The binder covered a surface made of a helical face and a neighbouring pair of strands joined by a glycine-rich loop, with several basic side chains among them. This surface belonged to a BlaI/MecI/CopY family transcriptional regulator from unclassified Candidatus Bathyarchaeota, and the binder was a 116-residue nanobody.

Target sequence: MCTLKLGDKNMTLTIDTAEEGFEMVLKDYQELALRYLWRLDGEGASSRDVWMQVNEDLKGGRSISRASIINFLNDMVDEGVLSYTETTGKGGHRRIYSAKYNEAEYKQYIARTVLKNLLRDFPDATRTVLKQVE

Starting nanobody: EVQLVESGGGQVETGGSLRLSCQASGSTSIIEETAWFRQRPGKEREFVATISSKTGETTYGSSVKGRFTISRDNAKSTVYLQMNSLKPEDTAVYYCYAAWGEWESWGQGTQVTVSS

Predicted structure:
């Protein structure tokens, strides 16, 4: 497995170059969570809504805990991929998560994050390679 | 309403053990899932372990599996985290979390410090 870890402020994007597509950066349930939020077109969903949809999409192969979903959603908020609003009631809190990027913009986020760090650490090599991909 | 209070944190040497407690109060019968999260210094909060109130099923984060055990005592409305074979990397504020319906609640946190 070839994994590139890229630092940004408080978060790390990890890329597994041995994988294809979104599997390079997301586990299966994480991709399902993001795809659900993208389908809502900015409307937003609670962690419970995301959790139920992801487990439905896994079609009984296995289940993901609500805690694991919340952890992922909050990681994506910290990366700036998601945002949330919060309300209180029934003695607790409820966060409604919304995608800040659609699918195309998320692909650009991945590309931008990788290129920014490569340009920072390997500027000459990166610029040389970029000229070749014209 | 659900309120959560953690206890049992403290300082321990590498290889030691601690047991954390999360006591729930209020409308505790509505709780569907109770979990432990932790926030290590300079890191974001991460999942540690969870237990379903309905089935008793448990799930663990990969870094603690085999060393930590989550359990519950329904009569005391308390969920425990038994932490064995502790490492300096386990140093963190540990938070209790409960979920019901659309809602969730967090405790205030308890500090665990594992010295070399």
């Amino acid at each position: 497995m070839c994994t590139l870890k890229l630092g940004d402020k408080n978060m790390t994007l990890t890329i597994d170059t041995a994988e294809e597509g979104f599997e390079m950066v997301l586990k299966d349930y994480q991709e399902l969570a993001l795809r659900y939020l993208w389908r809502l077109d900015g409307e937003g969903a609670s962690s419970r809504d995301v959790w139920m949809q992801v487990n439905e999409d896994l079609k009984g192969g296995r289940s993901i805990s609500r805690a694991s979903i919340i952890n992922f959603l909050n990681d994506m908020v910290d990366e700036g991929v998601l945002s949330y609003t919060e309300t209180t009631g029934k003695g607790g809190h409820r966060r409604i998560y919304s995608a800040k990027y659609n699918e195309a913009e998320y692909k650009q986020y991945i590309a931008r994050t990788v290129l920014k760090n490569l340009l920072r650490d390997f500027p000459d090599a990166t610029r040389t390679v970029l000229k070749q991909v014209e | 309403e659900v309120q959560l209070v953690e206890s049992g944190g403290g300082q321990v040497e590498t290889g030691g053990s601690l047991r954390l407690s999360c006591q729930a109060s209020g409308s505790t019968s509505i709780i569907e899932e109770t979990a432990w999260f932790r926030q290590r210094p300079g890191k974001e909060r991460e999942f540690v372990a969870t237990i379903s109130s309905k089935t008793g099923e448990t799930t663990y984060g990969s870094s603690v599996k085999g060393r930590f055990t989550i359990s519950r005592d329904n009569a005391k409305s308390t969920v425990y985290l038994q932490m064995n074979s502790l490492k300096p990397e386990d140093t963190a504020v540990y938070y209790c979390y409960a979920a019901w319906g659309e809602w969730e609640s967090w405790g205030q946190g308890t500090q665990v410090t594992v010295s070399s």

Residues were numbered sequentially along each chain, not by an antibody scheme. All structures and outcomes described here were computed predictions, unverified by experiment.

In the starting design, binder E33 in CDR1 hydrogen-bonded to the backbone of target R66 and A67, at the beginning of a helix, while framework residues F37 and F47 rested against target A67 and N71. CDR3 reached across to the target's strands and loop, from T88 to R94. This design was the first baseline, meaning the best design so far, from which each mutant was made.

## Positions 102 and 103: two aspartates

In a word, the prediction for E to D at position 102 with W to D at position 103 was worse. In the baseline CDR3, E102 formed salt bridges with target R48 and R94, and W103 lay across the target's strands and loop. The mutant could not be placed reliably. Shortening one side chain and removing the other's aromatic ring could each have contributed, and neither substitution was kept.

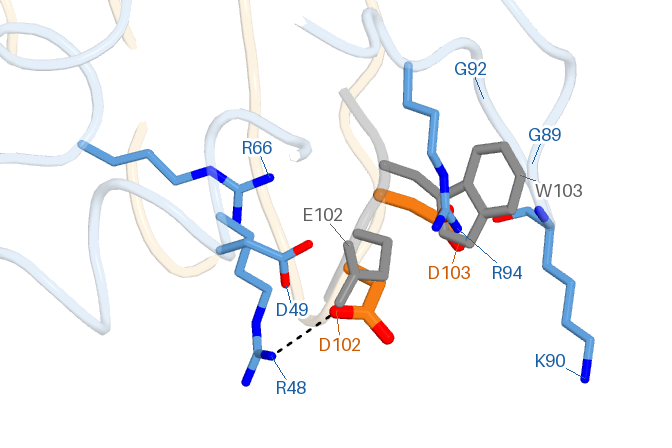
E to D at position 102 and W to D at position 103, with old side chains in gray, new ones in orange and target residues, including R48, K90 and R94, in blue. In every panel, a dashed line is a polar contact in that particular model; the text follows the consensus of the predictions, so the two can differ.

## Position 97: leucine

Taken alone, Y to L at position 97 gave a mutant predicted to bind more tightly than the baseline. This CDR3 tyrosine had packed against target I70, which the leucine only grazed. Elsewhere, binder E102 gained contact with target S46, and binder E104 a hydrogen bond to target S47. The smaller side chain may have let CDR3 settle more comfortably. L97 was carried forward in the new baseline.

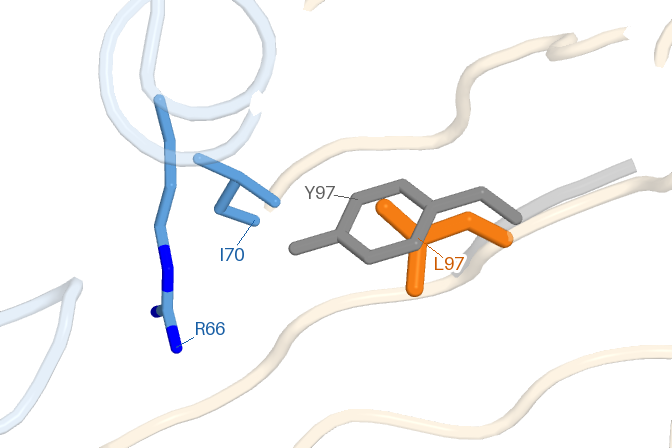
Y to L at position 97, beside target R66 and I70.

## Position 97: arginine

Introducing L to R at position 97 brought a steep decline in predicted binding. The leucine had sat at the edge of target I70, whereas the mutant had no dependable binding geometry. A long, positive side chain was probably ill suited to a hydrophobic neighbour on an already basic surface. Leucine stayed.

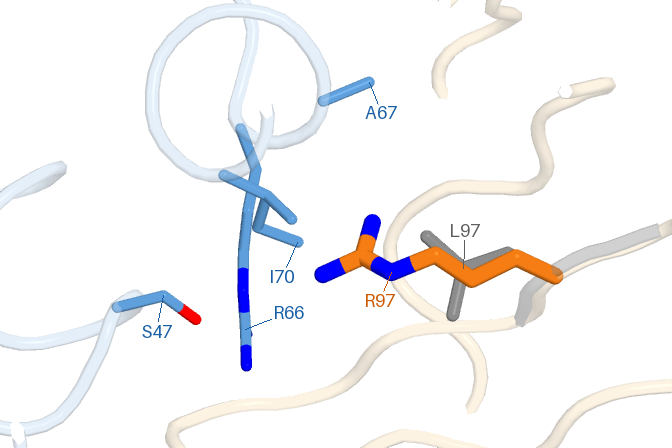
L to R at position 97, laid onto the earlier design's pose near target S47, R66, A67 and I70.

## Positions 33 and 50

E to R at position 33 with T to S at position 50 yielded a binder expected to grip far less firmly than the baseline. Binder E33 had bonded to the backbone of target R66 and A67, and T50 in CDR2 had touched A67. No convincing complex emerged, and the pair was dropped. Backbone amides at the start of a helix generally favor a carboxylate, which made the charge reversal a plausible cause, although it was not isolated.

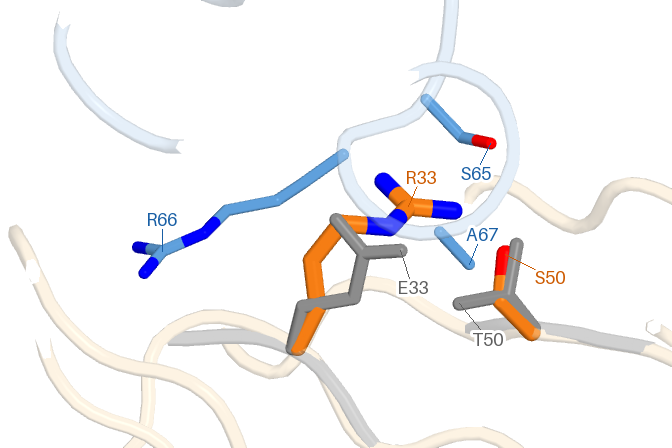
E to R at position 33 and T to S at position 50, laid onto the earlier pose beside target S65, R66 and A67.

## Position 102: glycine

With E to G at position 102, modelled binding came out about equal to the baseline. The glutamate had packed against target S46, R48 and R94 and formed a salt bridge with R94, but it also sat near the like charge of target D49. Glycine made only glancing contacts, while binder E32 gained a salt bridge with target R66 and binder V2 a backbone bond with target K90. These gains and the relief of repulsion may have offset the losses. The baseline kept E102.

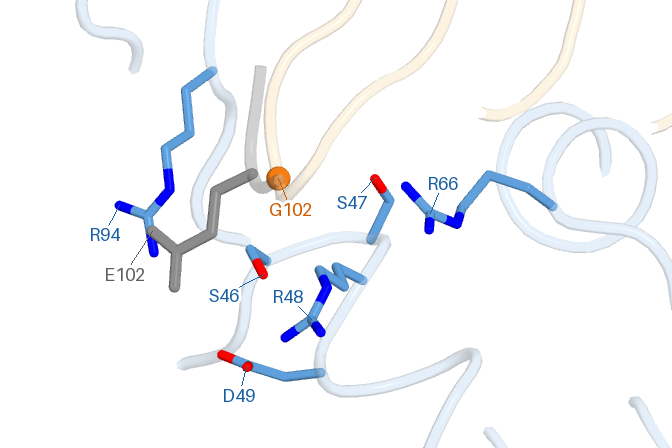
E to G at position 102, with target S46, R48, D49 and R94.

## Position 103: aspartate

The predicted effect of W to D at position 103 was probably unfavorable. The tryptophan had covered target T87, G89, K90, H93 and R94. Aspartate retained some packing and added a salt bridge to R94 and a hydrogen bond to the K90 backbone, while its own backbone bonded to target R66. These polar contacts seemed not to repay the loss of a broad ring, and W103 remained.

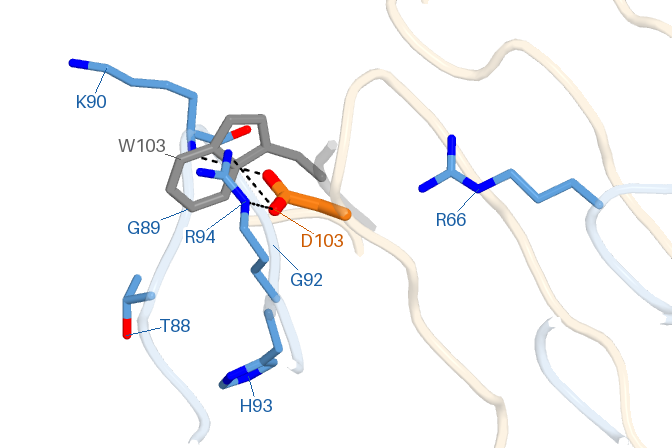
W to D at position 103, among target R66, G89, K90, H93 and R94.

## Positions 33 and 99

Summed up briefly, the computed result of E to L at position 33 with A to R at position 99 was far worse. Both original residues had contacted target R66, and the mutant found no reliable placement. Leucine could not reproduce the hydrogen bonds of E33, and arginine in CDR3 would have brought bulk and positive charge against R66. Either might have sufficed, and both were discarded.

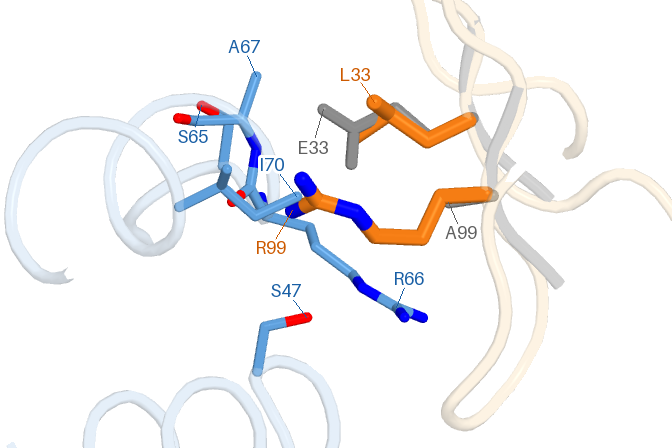
E to L at position 33 and A to R at position 99, superimposed on the earlier pose with target R66, A67 and I70.

## Position 33: tyrosine

On its own, E to Y at position 33 was predicted to make binding much less tight than in the baseline. The glutamate's bonds to the backbone of target R66 and A67 gave way to a complex too uncertain to interpret. This mutant isolated position 33 and suggested that the helix end needed a compact, charged hydrogen-bond acceptor, which a bulky phenol could not imitate. E33 was retained.

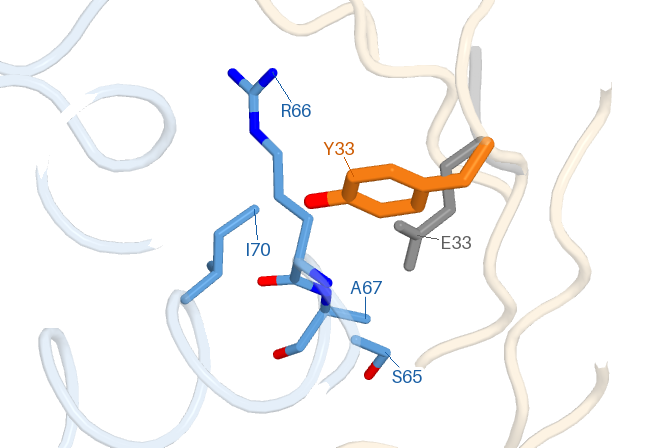
E to Y at position 33, laid onto the earlier pose next to target S65, R66, A67 and I70.

## Positions 35 and 101

Introducing A to F at position 35 and G to E at position 101 produced a large fall in predicted binding. In CDR1, A35 had only brushed target A67, and phenylalanine packed against it. In CDR3, E101 kept the glycine's backbone bond to target R66 and added a salt bridge with target K90. However, the binder shifted, and its A99 lost contact with R66. The larger ring may have displaced it, although the substitutions were not separated. Neither was adopted.

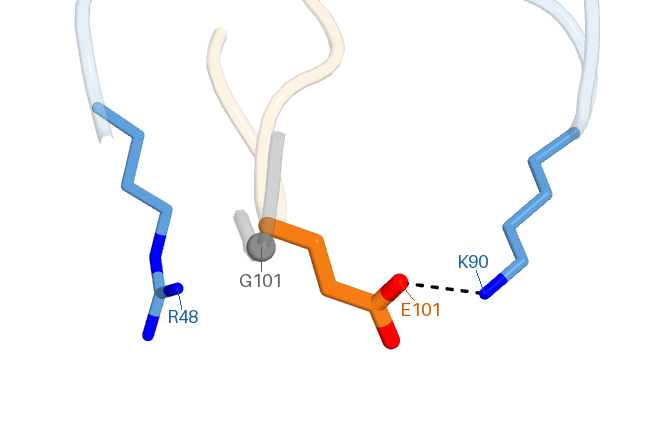
G to E at position 101, with target R48 and K90.

## Positions 59 and 99

T to Y at position 59 with A to Y at position 99 yielded a binder modelled to hold the target far less firmly. In CDR2, a marginal contact with target S65 became closer packing, with hydrogen bonds to target S63. Binder Y99 reached target A67 and I70 as well as R66, which alanine had already touched. Binder E104 lost its bond to target S47, but the contacts did not explain so large a decline. The baseline stood.

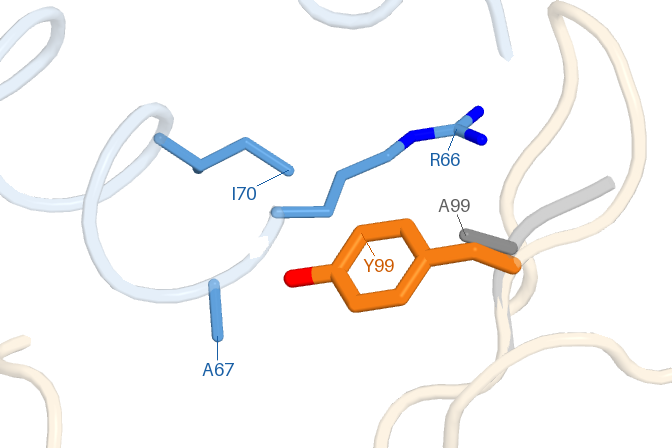
A to Y at position 99, against target R66, A67 and I70.

## Position 103: serine

With W to S at position 103, predicted binding came out weaker than for the baseline. Serine made a backbone hydrogen bond to target R66 but none of the tryptophan's packing on the strands and loop, and neighbouring binder E102 stopped packing against target S46 and R48. As with aspartate, lost surface coverage was a likely cause, and the substitution was set aside.

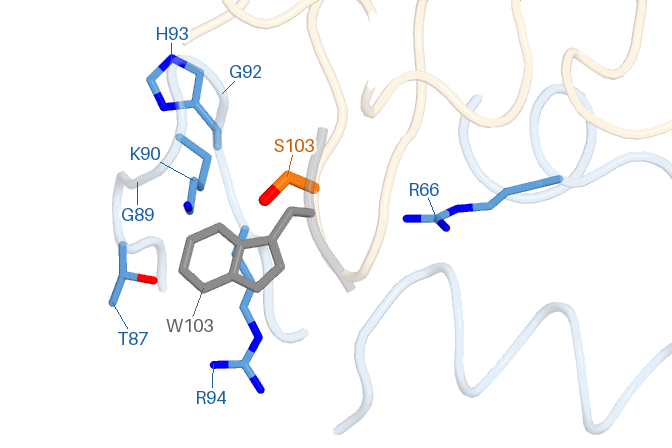
W to S at position 103, near target R66, T87, G89, K90, H93 and R94.

## Positions 32 and 103

The computed effect of E to D at position 32 with W to Y at position 103 was neutral. In CDR1, E32 had lightly touched target R48 and R66, and D32 made no consistent contact. Binder Y103 covered less than tryptophan but still lay against target G89 and R94. Beside the aspartate and serine results, this suggested that an aromatic ring supplied much of what the site required. The baseline was unchanged.

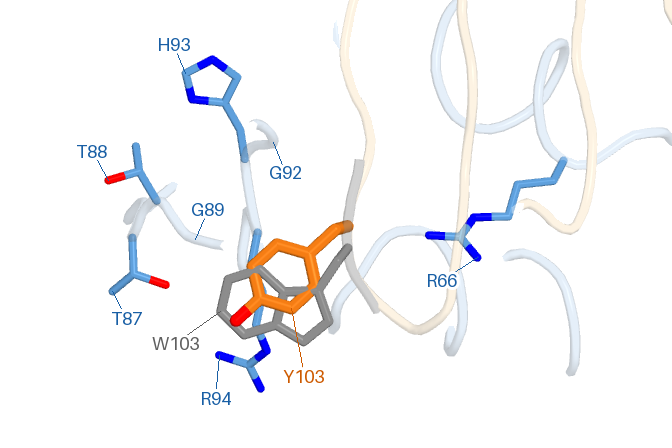
W to Y at position 103, with target residues including G89, H93 and R94.

## Positions 35 and 50

Put shortly, the prediction for A to L at position 35 with T to D at position 50 was much worse. Both original side chains lay by target A67, and no trustworthy arrangement was found for the mutant. Crowding from leucine, or the cost of burying a charge beside a methyl group, could have been responsible. The pair was rejected.

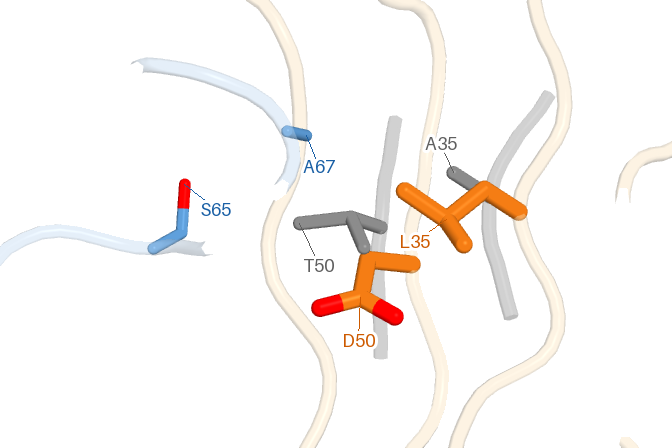
A to L at position 35 and T to D at position 50, beside target S65 and A67.

## Positions 102 and 103: tryptophan and serine

Taken together, E to W at position 102 and W to S at position 103 gave a mutant expected to bind far less tightly than the baseline. Binder W102 still packed against target S46, R48 and R94, but without the salt bridge. S103 traded the ring's packing for hydrogen bonds to target R66 and H93, and binder E104 lost its backbone pairing with H93. A tryptophan one position earlier apparently could not stand in for W103, and the baseline remained.

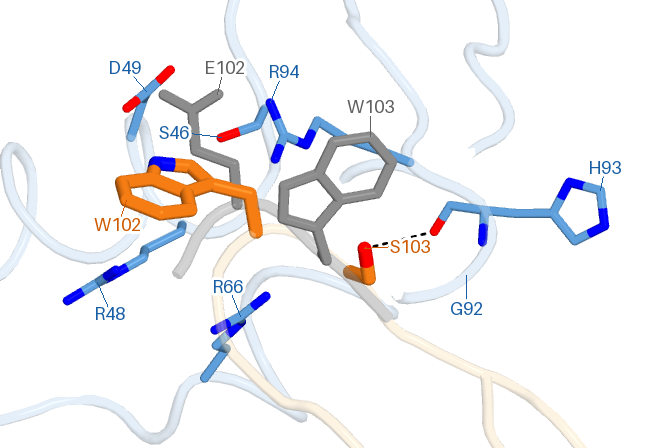
E to W at position 102 and W to S at position 103, with target S46, R48, R66, H93 and R94.

## Positions 50 and 57

Introducing T to L at position 50 and E to I at position 57, both in CDR2, led to a decline in modelled binding. Threonine had packed against target A67, whereas leucine only skimmed target S65 and A67. Isoleucine lost the glutamate's faint contact with target S63. Binder A99 also came away from target R66, hinting at poorer seating on the helix. Neither substitution was kept.

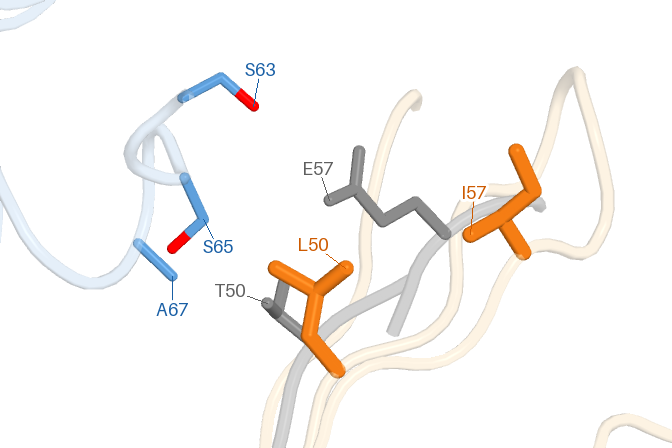
T to L at position 50 and E to I at position 57, near target S63, S65 and A67.

## Positions 101 and 104

G to S at position 101 with E to L at position 104 yielded a binder predicted to grip more firmly than the baseline. S101 preserved the backbone bond to target R66. L104 gave up the glutamate's bond to target S47, kept its packing against target I70 and its backbone pairing with target H93, and added another bond from its backbone to H93. Leucine may have suited the hydrophobic I70 better, but neither CDR3 substitution was tested alone. Both were carried forward.

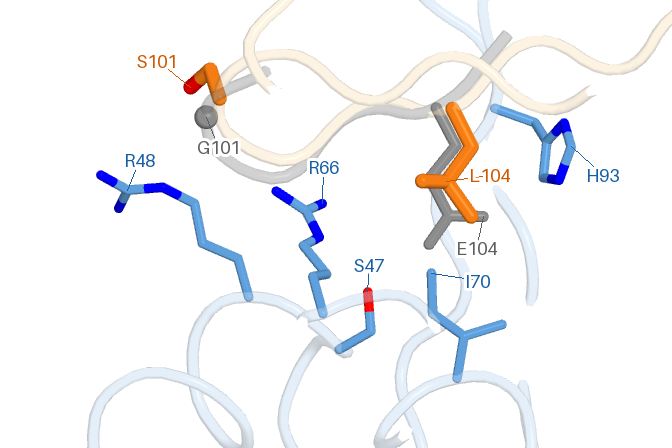
G to S at position 101 and E to L at position 104, with target S47, R66, I70 and H93.

## The resulting design and the target's preferences

The best design combined Y to L at position 97, G to S at position 101 and E to L at position 104. Its predicted binding was far better than that of the starting nanobody, with moderate confidence in the modelled interface.

Final nanobody: EVQLVESGGGQVETGGSLRLSCQASGSTSIIEETAWFRQRPGKEREFVATISSKTGETTYGSSVKGRFTISRDNAKSTVYLQMNSLKPEDTAVYYCLAAWSEWLSWGQGTQVTVSS

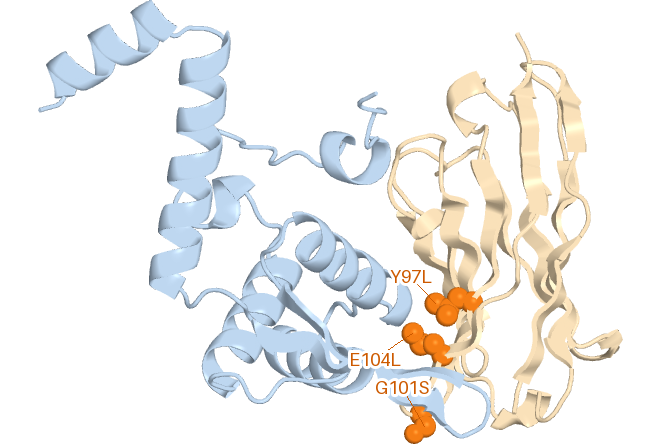
The whole final complex, with the target in pale blue, the binder in pale orange and the side chains that differ from the start as orange spheres.

At the target's helix, the predictions favored a glutamate at binder position 33 to meet the backbone of R66 and A67. They also favored keeping the small binder residues A35, T50 and A99, although these were only ever changed alongside another substitution. Binder F37 and F47 covered target A67 and N71 but were not varied.

In CDR3, the predictions favored an aromatic residue at position 103 against the target's strands and loop, leucine at 97, and serine at 101 together with leucine at 104, with backbone bonds to target R66 and H93 intact. Position 102 tolerated glycine despite losing a salt bridge. The changes to avoid were replacing E33, placing arginine at 97, putting a small polar residue at 103, and adding bulk or charge at 35, 50 or 99, even where a larger side chain made new contacts.